# Side-chain replacements in a nanobody against a Sulfurospirillum DUF309 protein

The starting design was a 116-residue nanobody (VHH) with no settled position on its target, a DUF309 domain-containing protein from Sulfurospirillum. Structures and binding outcomes here were all computed, and none was measured in an assay.

Target sequence, possibly one domain of the protein: MKKNIEEFSTLLVKDEFVEAHEVLEDLWREWKNTPIKRDESFILKGLINGATALALDKLKREEASKQVWATFLKYEPLIETITSQYTPLYKKAQKLLHVKVANTKIKS

Starting nanobody: EVQLVESGGGLVQAGGSLRLSCAASGSISGFIIIGWYRQAPGKQRVVVASIRSNGSTKYSNSVKGRFTISRDNAKNTVYLQMNSLKPEDTAVYYCWLFDSREGVYWGQGTQVTVSS

Structure prediction before any mutation:
């Protein structure tokens, strides 16, 4: 669990956005079906969508990218409002997504 | 599907007060977390305050002691009482609701402008 979230940020640094999406997807599928983790799974859903938006931008799919980025923004509040041992890792991933998006058409 | 409409924003002098309201089109009693976010020009959205279904509240450090979140389930309305306002509180304020089955709902936002 911690390893997947750390790897997500490592992959974001490398601009490997499809791989970043994939590394969290299995964890998200597990957590959305685990009652005590279900609320926190929406944080993973947001982060996955953030990485997907960056991947779509690299593929020049600007409108799809913006729509998916909006989904990340929709769930982003939960990083601050859901209590988790992984909060520092979520905040690191959040910051990286915003750094990367600044260089894209998503922010234009 | 729940629709959210914020109101109560406006222009106010530093030191003043405003009360924001967020009216929901449906019941808010089932939502796990209800909150307020704000976005200042050129900045990221940040949490201001949240209230959980058990009544517990959380505030960002920048607003602690000045802002109070509350909810009225009978009126399906969430409030943010903002006292001792500062120019750095100038932002668009959004209400939002979270339910683990339906996800997050956002309002369209209300502008708050605090002049010096």

Numbering runs sequentially along each chain and follows no antibody scheme. Each mutant was built on the best design so far, the current lead, and compared with it.

## CDR1 and CDR2

Relative to the starting design, I33V in CDR1 with R52N in CDR2 made the predicted interaction weaker. The pair shortened a hydrophobic side chain and removed a positive charge. Neither design docked convincingly, so no particular contact could be blamed.

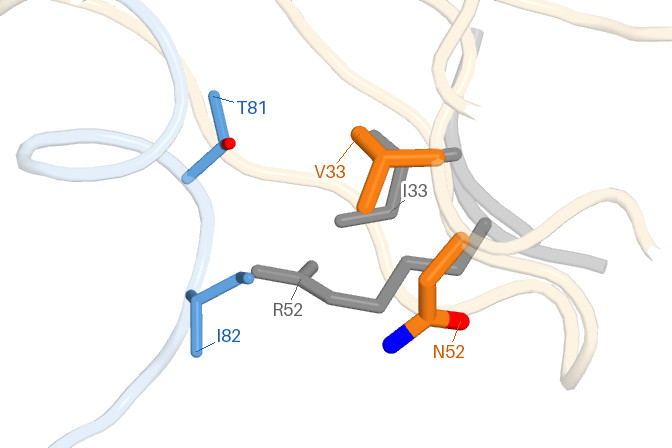
I33V and R52N near target Thr81 and Ile82, with old side chains in gray, new ones in orange and target residues in blue. Here and below, any dashes link polar atoms that lie close in one sampled model; the description keeps to bonds found in a majority of the models.

For R52L alone, the computed call was that binding went down. There was again no dependable pose, but position 52 had now done worse in both mutants that made it neutral, which suggested some value in the charge or reach of arginine.

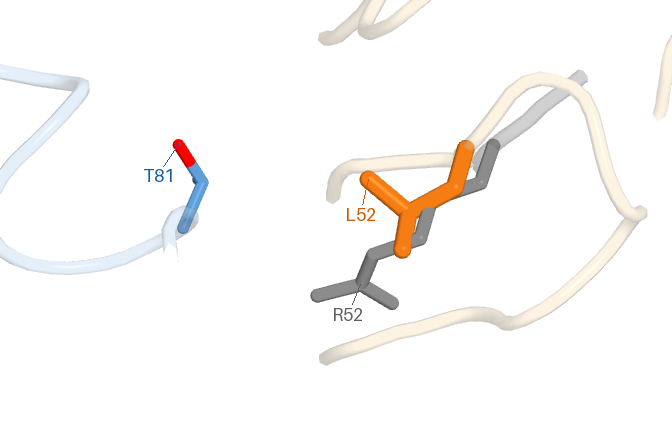
R52L beside target Thr81.

Predicted binding after N54D, also in CDR2, remained comparable. Adding a negative charge at nearly constant size left the nanobody's placement just as uncertain, and the starting design stayed the current lead.

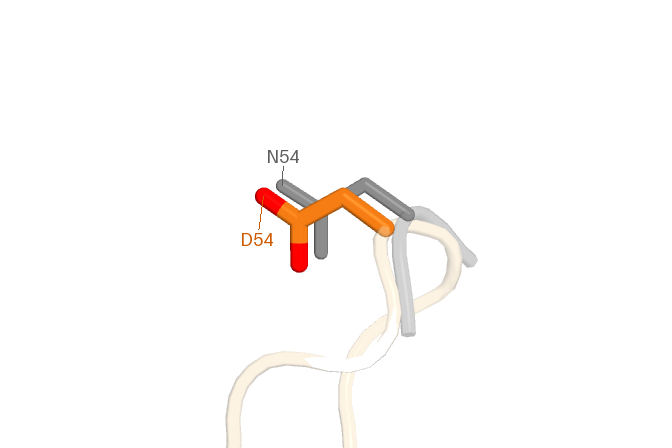
N54D, with no target residue close enough to be drawn.

## CDR3 and position 52

With S100Y and G103V in CDR3, predicted affinity was compromised. Both replacements added bulk to the loop, but without a credible complex their effects could not be traced or separated.

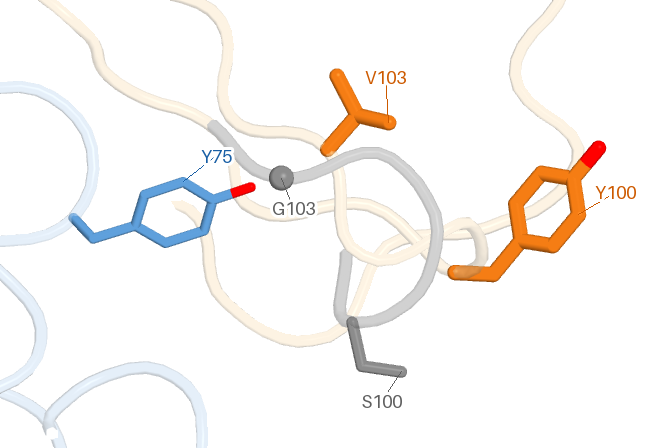
S100Y and G103V near target Tyr75, with the old binder laid onto the new pose.

The model said that G103A on its own weakened the interface. A methyl group in place of glycine's hydrogen restricts the backbone and takes up room. Either might have mattered, but the binding mode was still unresolved.

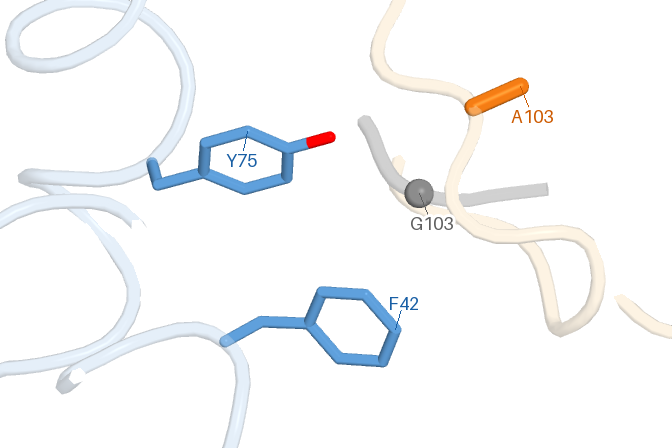
G103A near target Phe42 and Tyr75.

Compared with the starting design, R52K in CDR2 with V104A in CDR3 made the modelled interaction stronger, and this mutant became the current lead. A defined pose appeared. The nanobody's Ala104 lay against target Lys74 and Tyr75, while its Lys52 kept the positive charge and only grazed target Thr81.

Plausibly, alanine's small methyl group let CDR3 settle against the helical surface where a branched valine could not. The replacements arrived together, however, so neither could take the credit alone.

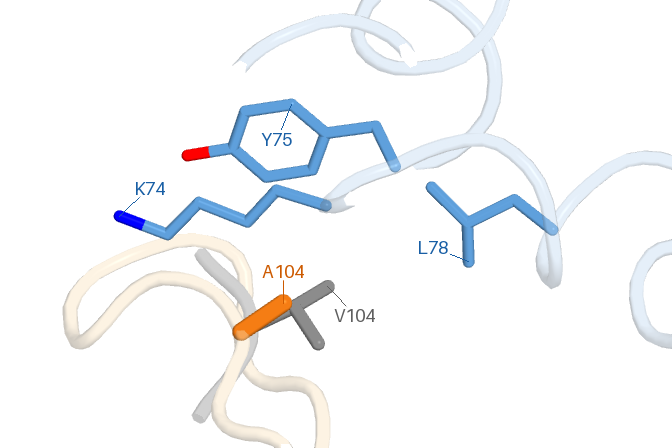
V104A beside target Lys74, Tyr75 and Leu78.

## Position 98 and the surrounding loops

The prediction for F98V with G103E, both in CDR3, was that binding fell steeply. In the current lead, the nanobody's Phe98 rested on target Asp39, Phe42, Tyr75 and Leu78, and its Gly103 just brushed Tyr75. The mutant lost that defined pose. Valine probably could not cover this largely aromatic and aliphatic patch, although the new glutamate may have contributed.

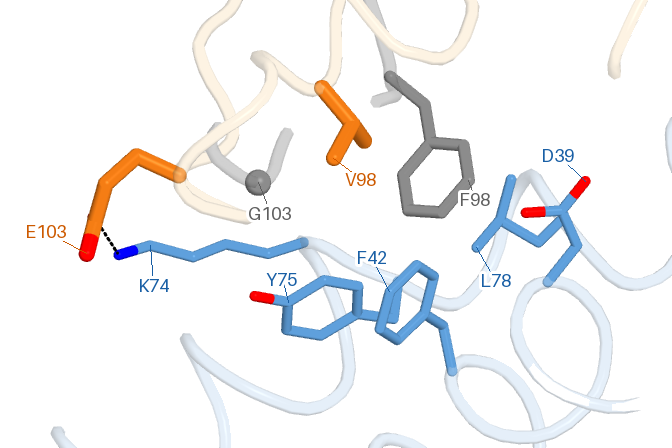
F98V and G103E with target Asp39, Phe42, Lys74, Tyr75 and Leu78.

Modelled binding also deteriorated after F98V with S100Y, though less severely. The nanobody's Ser100 had sat against target Arg38, and the mutant could no longer be placed reliably. If losing the ring at 98 was the problem, adding one two residues along did not make up for it.

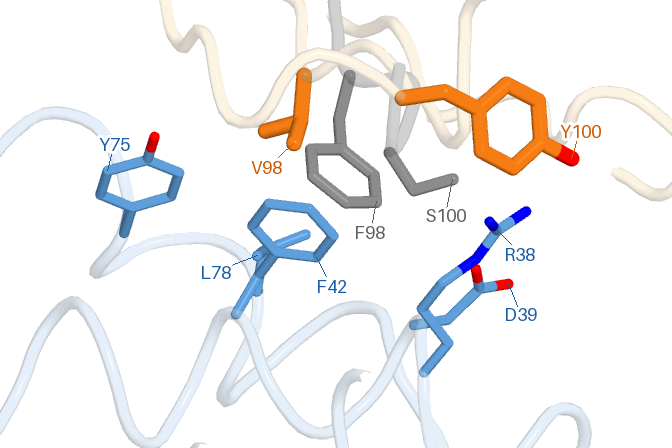
F98V and S100Y with target Arg38, Asp39, Phe42, Tyr75 and Leu78.

Expected affinity for I34V in CDR1 with K52F in CDR2 was badly compromised. The nanobody's Ile34 had made no consistent contact and its Lys52 only a glancing one with target Thr81, so direct contacts did not explain why the pose dissolved. Position 52 had again lost its charge, but trimming Ile34 could also have disturbed the nanobody's own packing.

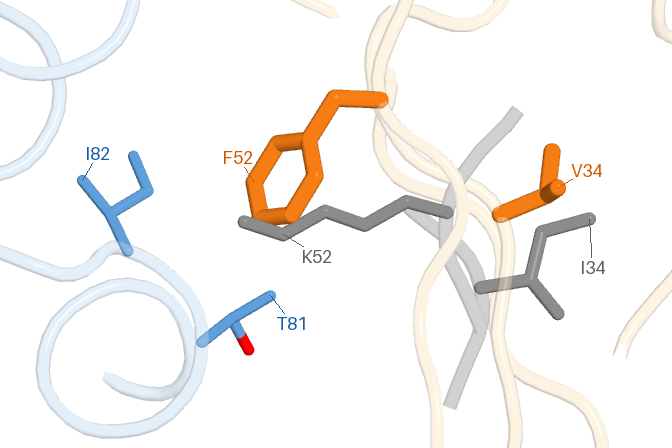
K52F and I34V near target Thr81 and Ile82.

According to the model, S50H in CDR2 with F98L in CDR3 greatly weakened the interface. The nanobody's Ser50 had lightly touched target Thr81, its Phe98 had covered the patch around Phe42 and Tyr75, and the mutant had no trustworthy pose. Leucine is hydrophobic but lacks a flat ring, and histidine may have been too large next to Thr81. Either could account for the drop.

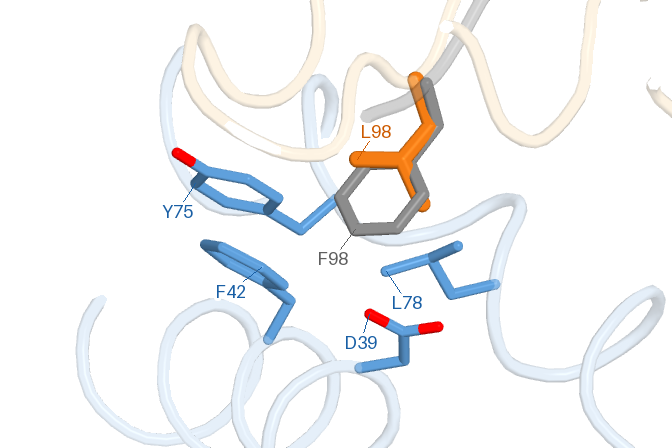
F98L with target Asp39, Phe42, Tyr75 and Leu78.

Against the current lead, W96D with F98A made the predicted interaction much weaker. The nanobody's Trp96 had hydrogen-bonded to the backbone of target Lys74 and leaned on Pro77 and Leu78, adjoining the Phe98 patch. With both CDR3 rings gone, no convincing pose remained. The pair likely stripped out the hydrophobic center of the interface and put a charge where it would be costly to bury.

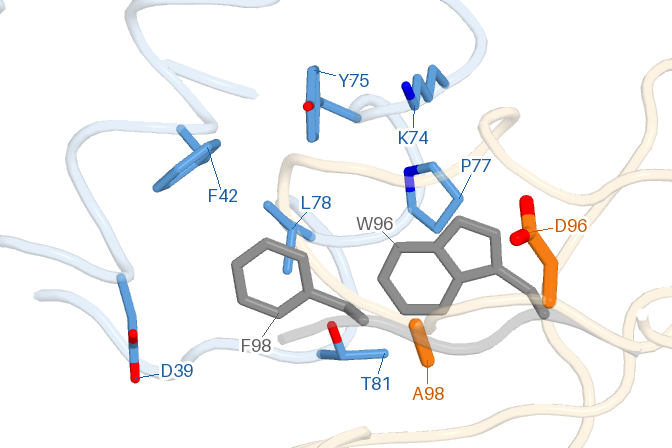
F98A and W96D with target Asp39, Phe42, Lys74, Tyr75, Pro77, Leu78 and Thr81, the mutant laid onto the earlier design's pose.

For I32N in CDR1 with F98Y in CDR3, computed binding rose sharply, and the mutant became the current lead. The nanobody's Tyr98 kept the packing of phenylalanine and added a hydrogen bond to target Asp39. The backbone of its Ser100 gained one to target Arg38.

Ile32 had skimmed Asp39, whereas Asn32 made no lasting contact. The tyrosine's new bond looked like the obvious explanation, but this mutant could not separate it from the removal of a greasy side chain beside an acidic one.

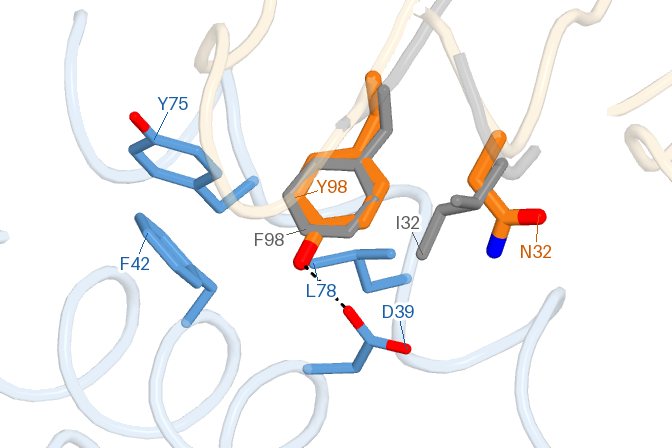
F98Y and I32N with target Asp39, Phe42, Tyr75 and Leu78.

Predicted binding after the reversion Y98F improved again, giving a new current lead that carried I32N, R52K and V104A. The ring kept its packing but gave up the hydrogen bond to target Asp39, which the nanobody's Asn32 now supplied. Its Ile33 reached target Ile82, and its framework Arg45 bonded to the backbone of target Leu73. In exchange, the nanobody's Tyr37 left target Pro77, and the hydrogen bonds from Ser100 to Arg38 and from Trp106 to Leu73 disappeared.

This design differed from the R52K/V104A mutant only by I32N, which isolated that replacement as the source of the large predicted gain. The tyrosine hydroxyl had apparently been a modest liability, perhaps because it competed with Asn32 for Asp39.

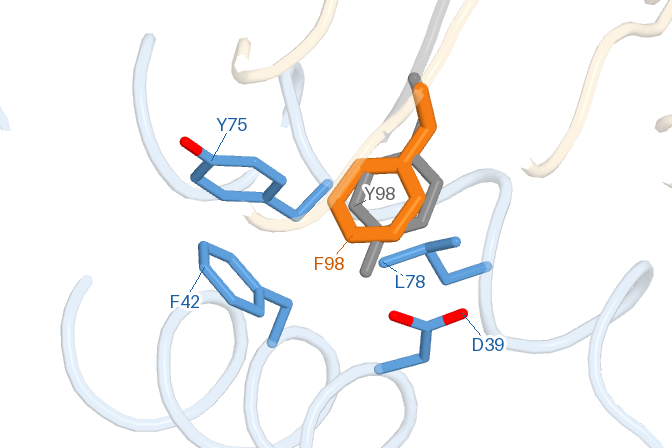
Y98F with target Asp39, Phe42, Tyr75 and Leu78.

## Contacts along the target's helices

With G103D in CDR3, predicted affinity was essentially unaltered, and the replacement was not kept. Where glycine had hardly met target Tyr75, the nanobody's Asp103 hydrogen-bonded to it and formed a salt bridge with Lys74. However, its Ala104 lost contact with Tyr75, and its Trp106 with target Leu73. The polar gains seemed to be offset by lost packing and the cost of desolvating a charge. The result also showed that glycine was not indispensable here.

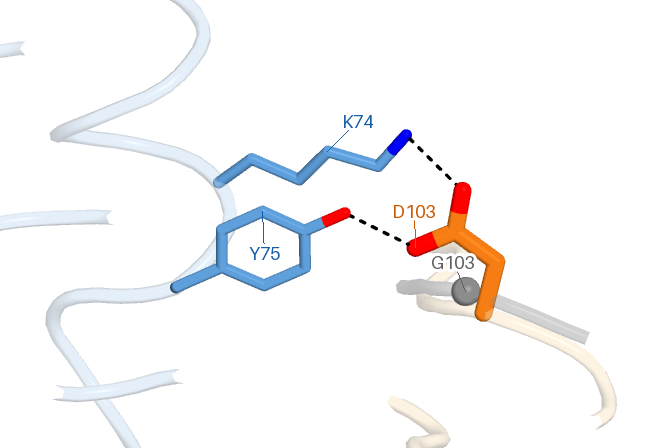
G103D beside target Lys74 and Tyr75.

The model indicated that A104S severely weakened the interface. The nanobody's Ala104 had nestled against target Lys74 and Tyr75, but with serine the complex lost its defined pose. The only addition was a hydroxyl, which probably sat poorly against the lysine's aliphatic chain and the tyrosine ring. Taken with the original valine, this suggested that the position favored a side chain both small and nonpolar.

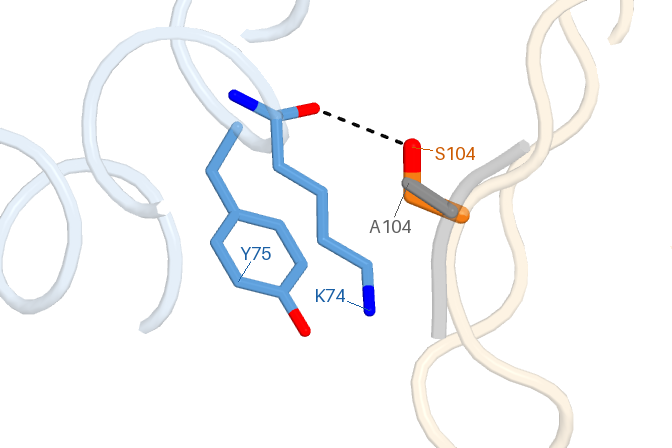
A104S beside target Lys74 and Tyr75.

Relative to the current lead, N32E made the computed interaction weaker. The nanobody's Asn32 had hydrogen-bonded to target Asp39, whereas Glu32 put a negative charge close to it, and repulsion was the likely cause. The interface also shifted. The nanobody's Ile33 left target Ile82 and its Arg45 left Leu73, while the earlier contacts of Tyr37, Ser100 and Trp106 returned without making up the difference.

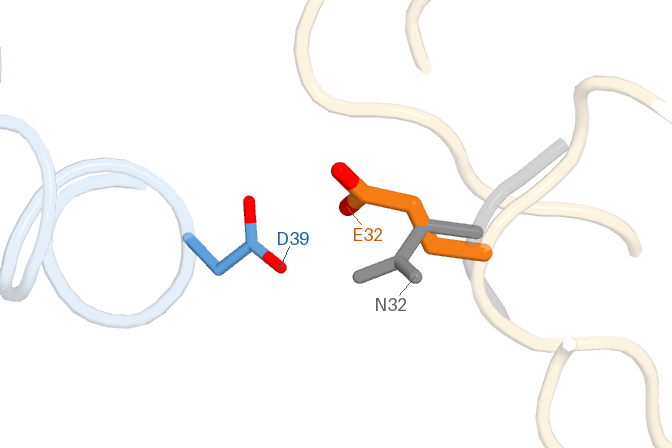
N32E beside target Asp39.

The call for S50N in CDR2 was that predicted binding went down. Both serine and asparagine lay against target Thr81, so the difference showed up elsewhere. The nanobody's Tyr37 gained a hydrogen bond to Thr81 and, along with its Trp106, packed against target Pro77. Meanwhile its Ile33 lost target Ile82, its Gln44 lost His98, and its Arg45 lost the bond to the Leu73 backbone. The larger side chain may have nudged the nanobody into a poorer fit, consistent with the earlier mutant containing His50.

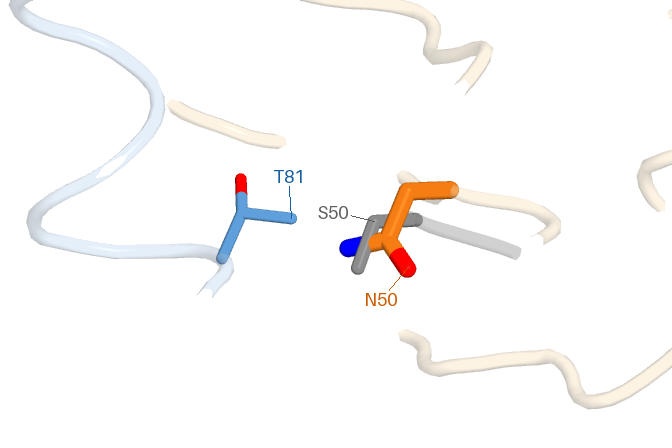
S50N beside target Thr81.

Modelled binding after F98Y with D99S, both in CDR3, deteriorated. Position 99 had no stable target contact as either aspartate or serine. The nanobody's Tyr98 again took the hydrogen bond to target Asp39 from Asn32, and this time it no longer packed against Tyr75. Its Ile33 lost target Ile82 and its Arg45 lost the Leu73 bond, although Tyr37 and Trp106 gained contacts around Leu73 and Pro77. This agreed with the earlier preference for phenylalanine and left the effect of D99S unknown.

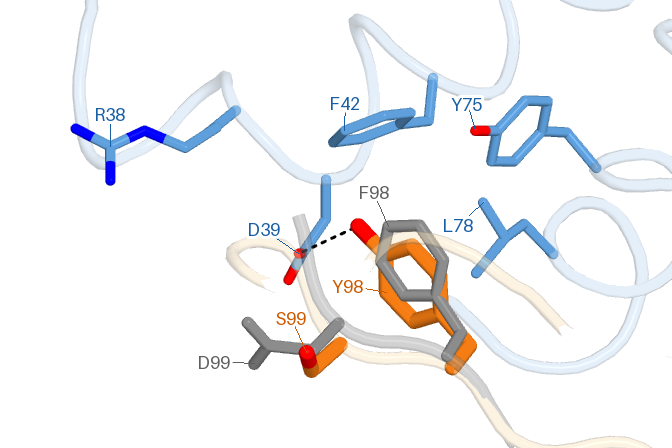
F98Y and D99S with target Arg38, Asp39, Phe42, Tyr75 and Leu78.

## What the target wants from a binder

The best design overall carried I32N, R52K and V104A. It was predicted to bind far better than the start, with a moderately confident interface.

Final nanobody: EVQLVESGGGLVQAGGSLRLSCAASGSISGFNIIGWYRQAPGKQRVVVASIKSNGSTKYSNSVKGRFTISRDNAKNTVYLQMNSLKPEDTAVYYCWLFDSREGAYWGQGTQVTVSS

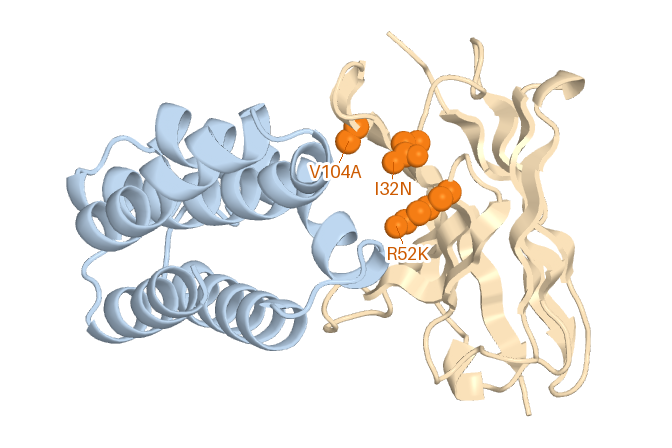
The whole final complex, with the target in pale blue, the nanobody in pale orange and the side chains that differ from the start as orange spheres.

The predictions favored a hydrophobic CDR3 center laid across the target's helices. The nanobody's Phe98 covered target Asp39, Phe42, Tyr75 and Leu78, and its Trp96 sat on Pro77 and Leu78 while bonding to the Lys74 backbone. Every mutant lacking an aromatic ring at 98 did worse, though each carried a second replacement, and Trp96 was never changed alone. Next to these, nanobody position 104 favored a small nonpolar side chain against target Lys74 and Tyr75.

Around that center, the predictions favored a neutral hydrogen-bond donor at nanobody position 32, facing target Asp39, and a small residue at 50, facing Thr81. Keeping a positive charge at 52 also looked preferable, though contacts did not explain why. The nanobody's Ile33, Val47 and Lys58 engaged the target stretch from Glu80 to Thr83, and its Arg45 bonded to the Leu73 backbone and formed a salt bridge with Glu76.

The predictions argued against an acidic or greasy side chain at nanobody position 32, a hydroxyl at 98 or 104, and extra bulk at 50. They also gave no reward for a new salt bridge that came at the expense of neighboring packing.